The binder covers a largely helical surface on the rubrerythrin diiron-binding domain-containing protein from Candidatus Bipolaricaulota, a patch where alanines, leucines and tyrosines lie among charged residues. All structures and binding effects described here are computed; none is measured.

Target sequence: MGNQEDILKGALLLEQRSKALYEGSVQGAQSAAVREIFLTLAHEEGRHIEVLSQAFADLMRTGRVSTGAPAERPADIAGGVLTEAVKAEISAASYEAAALYAAMALEERAVAFYSEAERTSPGEAKALYSWLASWERSHLDLLTSLDQELRQKVWNDQRFWPF

Starting sequence of the 72-residue minibinder: SSFLAGLSFEELNDMLKKFVKKFGEILEAEDILLFFKRMYERIGDKSLMLKVAKNFLGEEEFEEFEEYVNSR

Here is the predicted structure of the unmutated complex.
Amino acid sequence: MGNQEDILKGALLLEQRSKALYEGSVQGAQSAAVREIFLTLAHEEGRHIEVLSQAFADLMRTGRVSTGAPAERPADIAGGVLTEAVKAEISAASYEAAALYAAMALEERAVAFYSEAERTSPGEAKALYSWLASWERSHLDLLTSLDQELRQKVWNDQRFWPF
Amino acid sequence: SSFLAGLSFEELNDMLKKFVKKFGEILEAEDILLFFKRMYERIGDKSLMLKVAKNFLGEEEFEEFEEYVNSR
């Protein structure tokens, strides 16, 4: 009971921090493709906050997490967002690279957090945290793919990282 | 080493100061540690990354980063 309250508070903090990072990174990004990716991720973190807020409210009212996994599932975000047209337009300044690396760090923490929460939680709570873990892994996969595209683009051009 | 081979310590350090100033209230010490691990994977310059990271990581996090860099 108190364990689930602590998990949900920690989850909301992680999601709010991730959302704030993505939103702040949109403001600083010069690449339209990178801005769209960060905006998409910010919106998805907002969805996670809505789901977690409902789960928290249910816990406070009833004493248990009764929100199971929502119906939506992470699509292949890398394939759907990182299209060939987006890959051709992608560029990175040092600020966007730093934002990308910070985002990867937060997503790795989120995956670890939800994986542990899933392992230690029963019933509908387990399903909810499994769902969140899968979403955050899809975000990490997208960011990893973006990093790979940026590294391959720099390698092929044989140029230093732009500033 | 080709990715950022031209950056000086001062150039990288100044850019990171600006970044951490903007996001410092969002990022915790553990986040900054993971951020440096990911940056090292892209930069690859062991000496430069250790020198820069010392300005941004606490002692415990820096020791973990140093182990990470040396174990790669």

Every mutation is in the binder, and each trial builds on and is compared with the best design so far, the incumbent. The starting design, which the calculation cannot place reliably on the target, is the first incumbent.

## Trial 1

Q: What does A5→L do in the binder's N-terminal loop?

A: Predicted binding stays about the same. Leucine adds hydrophobic bulk, but neither version docks convincingly, so no contact can be assigned. The incumbent stays.

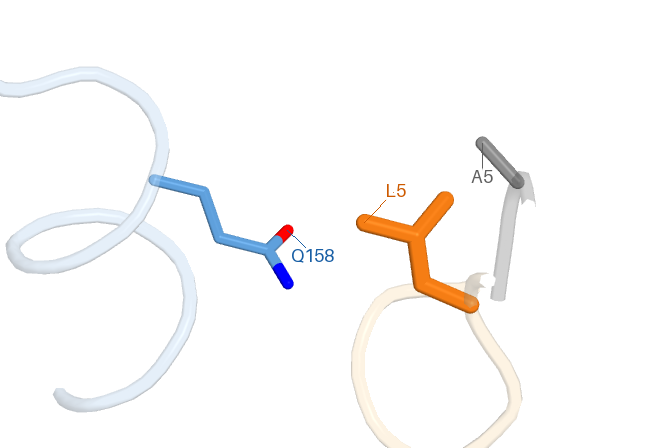
A5→L near target Q158, with the old binder laid onto the new pose; close-ups show old side chains in gray, new ones in orange and target residues in blue. These views use one predicted model apiece and draw its polar contacts as dashes; the text goes by what most predictions agree on, which may be fewer bonds.

## Trial 2

Q: How does L4→K + E30→Q fare?

A: It scores level with the incumbent. The loop gains a positive charge and helix 2 loses a negative one, yet the binder's placement remains uncertain. Neither mutation is kept.

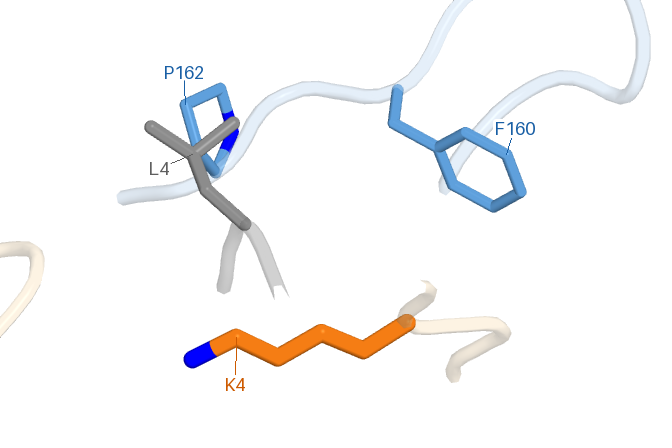
L4→K near target F160 and P162, with the old binder laid onto the new pose.

## Trial 3

Q: What comes of E30→D + F35→R, both in helix 2?

A: The result is a poorer predicted binder and is dropped. One acid is shortened and an aromatic ring gives way to a charged side chain. Without a reliable pose, contacts cannot explain the loss.

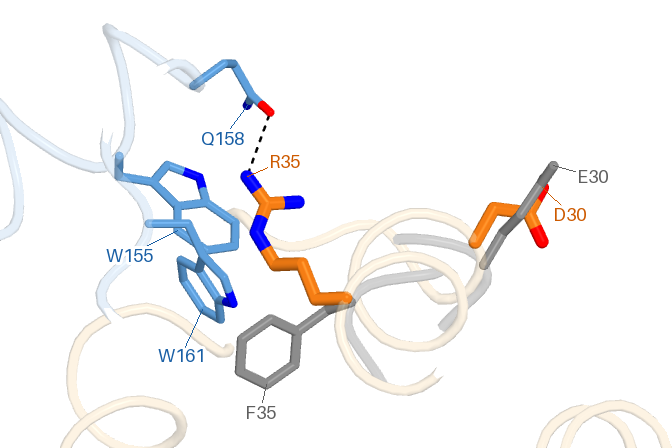
E30→D + F35→R with target W155, Q158 and W161, the old binder laid onto the new pose.

## Trial 4

Q: What about E30→H alone?

A: The calculation shows no real preference, and the incumbent stands. Replacing this acid with a mostly neutral ring leaves the docking unresolved.

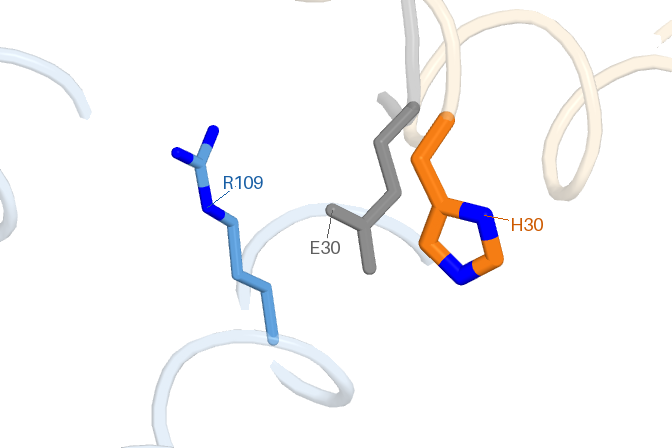
E30→H with target R109.

## Trial 5

Q: What happens with M15→F + F35→E?

A: The calculation disfavors the pair, so it is discarded. Helix 1 gains a ring while helix 2 trades one for an acid. No dependable contacts emerge, but both charges tried at position 35 accompany a loss.

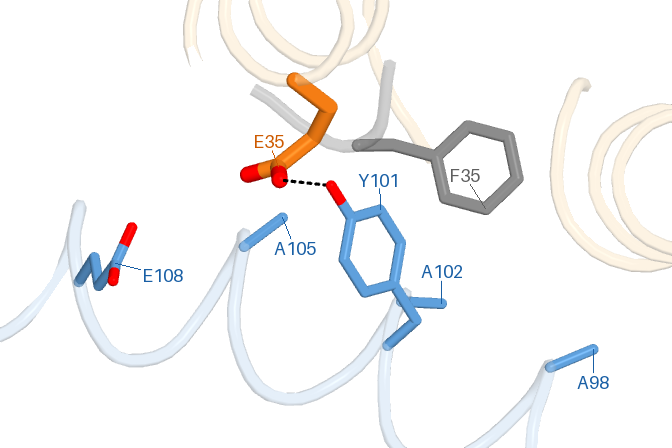
F35→E with target A98, Y101, A102, A105 and E108.

## Trial 6

Q: How does I26→L + R42→H compare?

A: The modelled interaction is essentially unchanged. The pair reshapes a hydrophobic side chain in helix 1 and removes a firm positive charge from helix 2 without settling the pose. Neither carries forward.

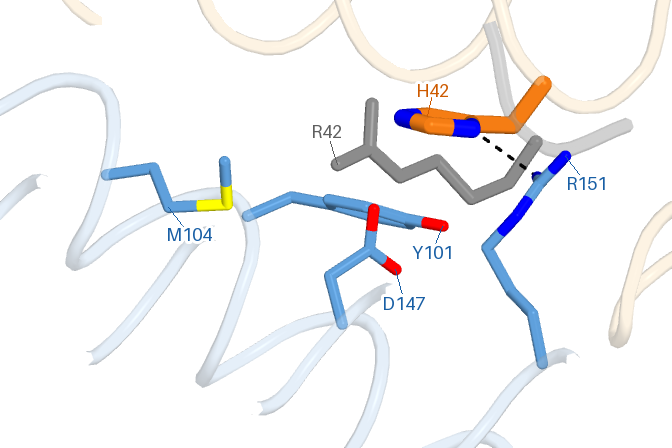
R42→H with target Y101, M104, D147 and R151.

## Trial 7

Q: What is the effect of F3→Y + L7→D?

A: Predicted binding hardly moves. The N-terminal loop becomes more polar, gaining a hydroxyl and an acid, but the binder has no well-defined position. The incumbent remains.

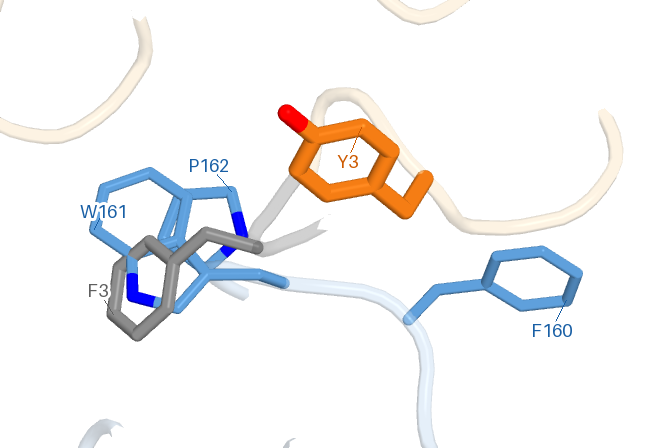
F3→Y near target F160, W161 and P162, with the old binder laid onto the new pose.

## Trial 8

Q: Where does I26→A + R38→K leave the design?

A: It is about as good a predicted binder as the incumbent, which stays. Position 26 shrinks and position 38, in helix 2, keeps its positive charge; the pose is still in doubt.

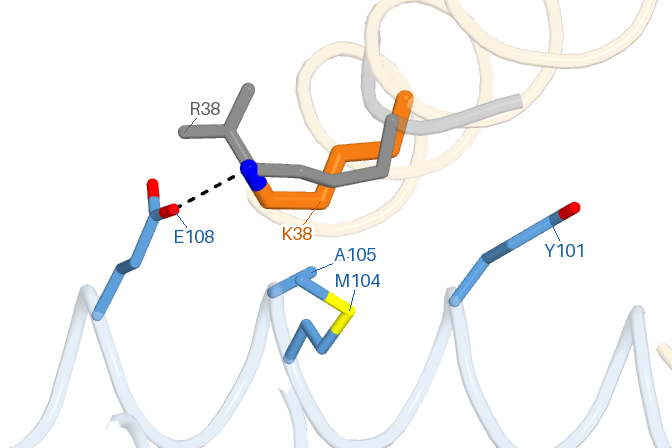
R38→K with target Y101, M104, A105 and E108.

## Trial 9

Q: What does F23→W + E28→Y bring?

A: The modelled interaction gets weaker, and the pair is dropped. Helix 1 takes a larger ring and the following loop swaps an acid for an aromatic. No trustworthy contacts show which matters.

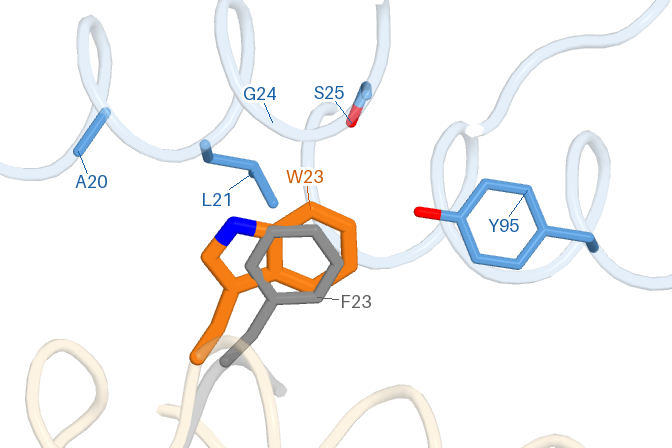
F23→W with target A20, L21, G24, S25 and Y95.

## Trial 10

Q: How does F3→I + F35→N turn out?

A: It scores below the incumbent and is set aside, again without a credible pose. Arginine, glutamate and asparagine at position 35 all accompany losses. That suggests a need for a hydrophobic side chain, although each comes with a second mutation.

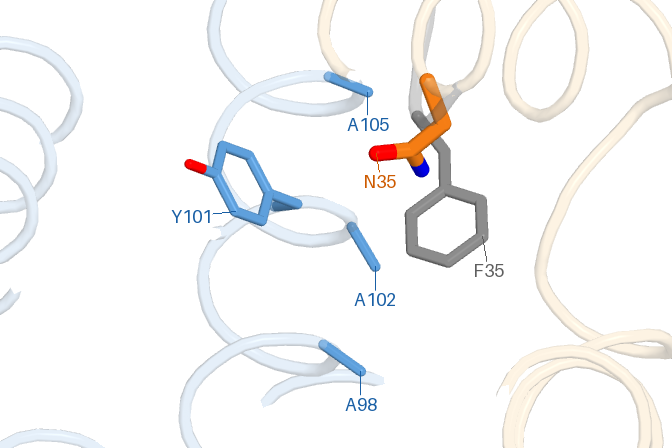
F35→N with target A98, Y101, A102 and A105.

## Trial 11

Q: What follows from F3→Y + R38→Y?

A: This is a far better predicted binder and becomes the incumbent. A well-defined pose appears where there was none. Binder Y3 rests against target A92, A97, L150, R151 and V154 and hydrogen-bonds to Y101 and D147. Binder Y38 lies against target Y101, M104 and A105 and hydrogen-bonds to E108.

Tyrosine plausibly suits both sites because its ring covers nonpolar surface while its hydroxyl reaches polar partners. F3→Y brings no gain alongside L7→D in trial 7, but neither tyrosine is tested alone, so the credit belongs to the pair.

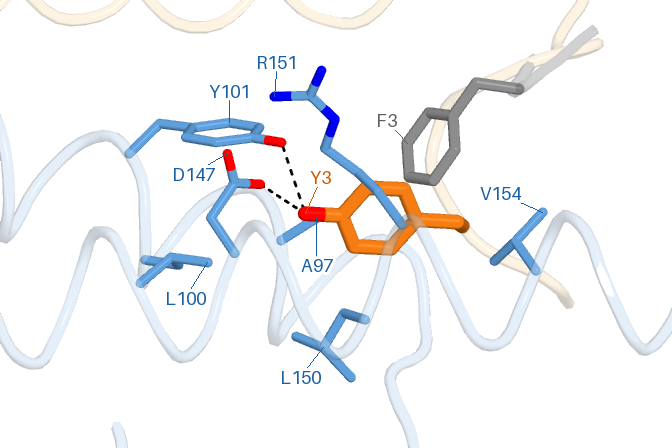
F3→Y with target A97, L100, Y101, D147, L150, R151 and V154, the old binder laid onto the new pose.

## Trial 12

Q: What does F19→M + L34→F change?

A: The pair is disfavored by the calculation and is not kept. In helix 1, binder F19 covers target Y95, A98, A99 and A102, whereas M19 touches Y101 and A102. In helix 2, binder L34 meets target A105, E108 and R109, while F34 meets R109 and A112.

The pose shifts. Binder S1 and S2 gain hydrogen bonds to target R151 and D147, but binder L4 and M15 lose packing around target S94. A broad ring may cover the alanine patch better than methionine, though the bulkier residue at 34 could also be responsible.

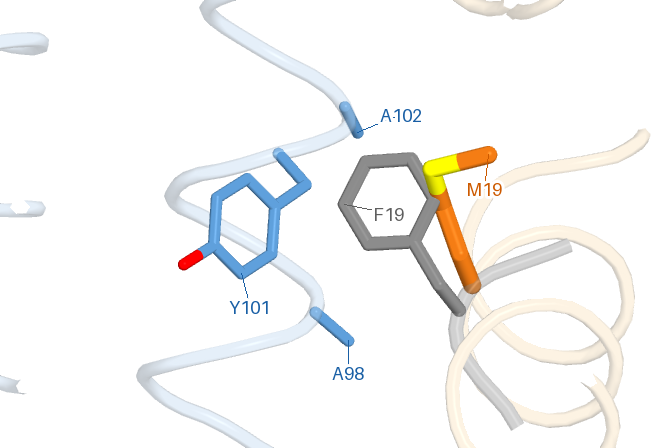
F19→M with target A98, Y101 and A102, the old binder laid onto the new pose.

## Trial 13

Q: What does D31→E do in helix 2?

A: The modelled interaction gets stronger, and this design takes over as incumbent. Binder D31 packs against target L106 and R109 and forms a salt bridge with R109. E31 keeps those contacts and adds a salt bridge to target R17. Its extra methylene probably lets the acid reach both arginines, outweighing the lost contact between binder L34 and target R109.

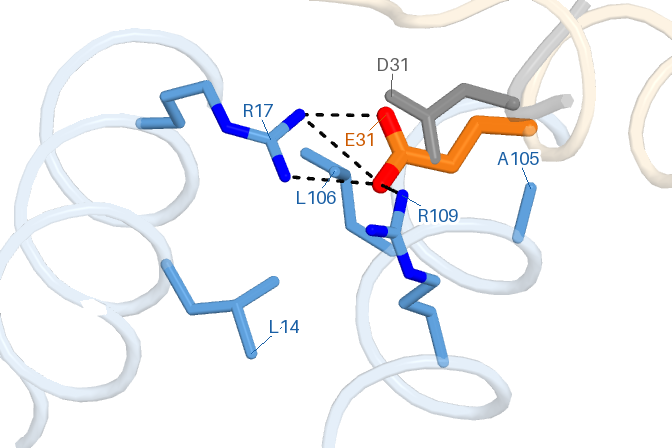
D31→E with target L14, R17, A105, L106 and R109.

## Trial 14

Q: How does M15→N fare in helix 1?

A: It makes a poorer predicted binder, so methionine stays. Binder M15 packs against target A98; N15 loses that contact and touches target W161 instead. A short polar amide is probably a poor cover for the alanine's methyl group. Hydrophobicity alone may not suffice, since F15 also appears in a disfavored pair in trial 5.

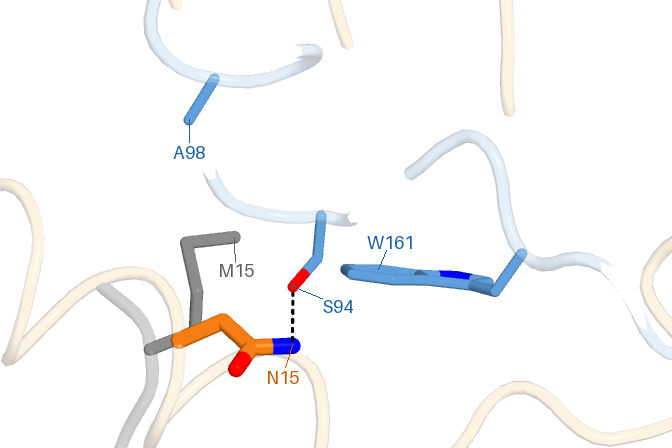
M15→N with target S94, A98 and W161.

## Trial 15

Q: What is the result of E28→L + E31→R?

A: It scores far below the incumbent and is rejected. Binder E28, in the loop between helices 1 and 2, and E31 each form salt bridges with target R17 and R109. L28 makes no lasting contact, while R31 still packs against L106 and R109 but brings a positive charge close to R17.

Hydrogen bonds from binder K22 to target Y95 and from the binder's I26 backbone to target R17 also vanish, despite some new packing elsewhere. Exchanging attraction for repulsion likely explains the large loss, though each mutation's share is unknown.

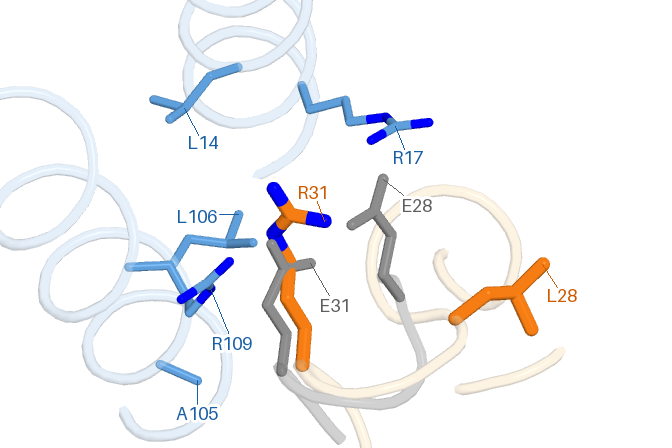
E28→L + E31→R with target L14, R17, A105, L106 and R109.

## Trial 16

Q: What comes of F35→M + M39→I in helix 2?

A: The calculation favors the pair, and both are kept. Binder F35 touches target A98, Y101 and A102; M35 retains Y101 and A102. Binder I39 rests on target Y101, as M39 does before it. Elsewhere, binder S2 and L4 gain backbone hydrogen bonds to target S94, and binder M15 reaches target Y95, while binder K22 loses its hydrogen bond to Y95.

The local contacts do not explain the gain, and neither mutation is isolated. Methionine, unlike the polar replacements at 35, stays hydrophobic, and its flexibility may let neighboring segments settle.

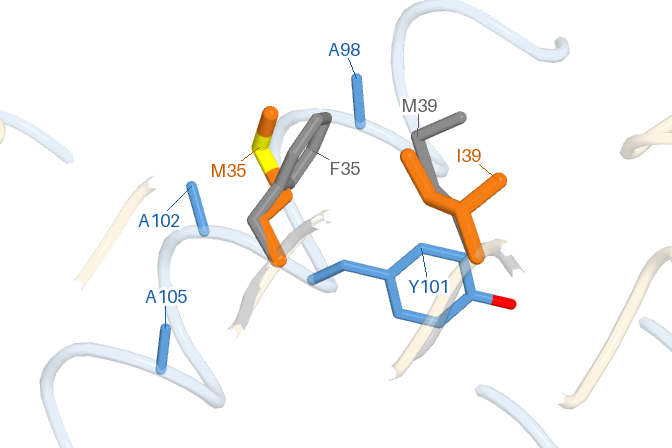
F35→M + M39→I with target A98, Y101, A102 and A105.

## What the target asks of a binder

The best design overall carries F3→Y + D31→E + F35→M + R38→Y + M39→I. It is a far better predicted binder than the start, with a confidently modelled interface.

Final sequence: SSYLAGLSFEELNDMLKKFVKKFGEILEAEEILLMFKYIYERIGDKSLMLKVAKNFLGEEEFEEFEEYVNSR

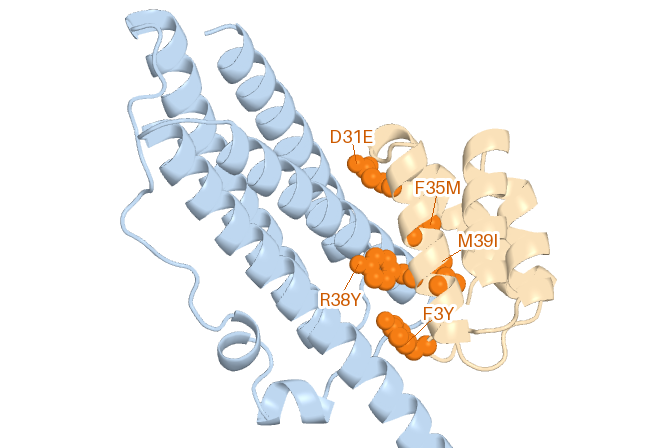
The final complex, with the target in pale blue, the binder in pale orange and side chains that differ from the start as orange spheres.

The predictions favor a hydrophobic center flanked by matched polar groups. Binder M15 and F19 cover the target's Y95 and neighboring alanines, while L34, M35 and I39 cover the stretch holding target Y101, A102 and A105. Tyrosines at binder positions 3 and 38, favored together, combine packing with hydrogen bonds to target Y101, D147 and E108. Facing target R17 and R109, the predictions favor acids at binder positions 28 and 31, with glutamate preferred to aspartate at 31.

The calculation disfavors asparagine at 15 and, on the evidence of paired mutations, polar or charged residues at 35, methionine at 19 together with phenylalanine at 34, and above all replacing the two acids with leucine and arginine beside the target's arginines.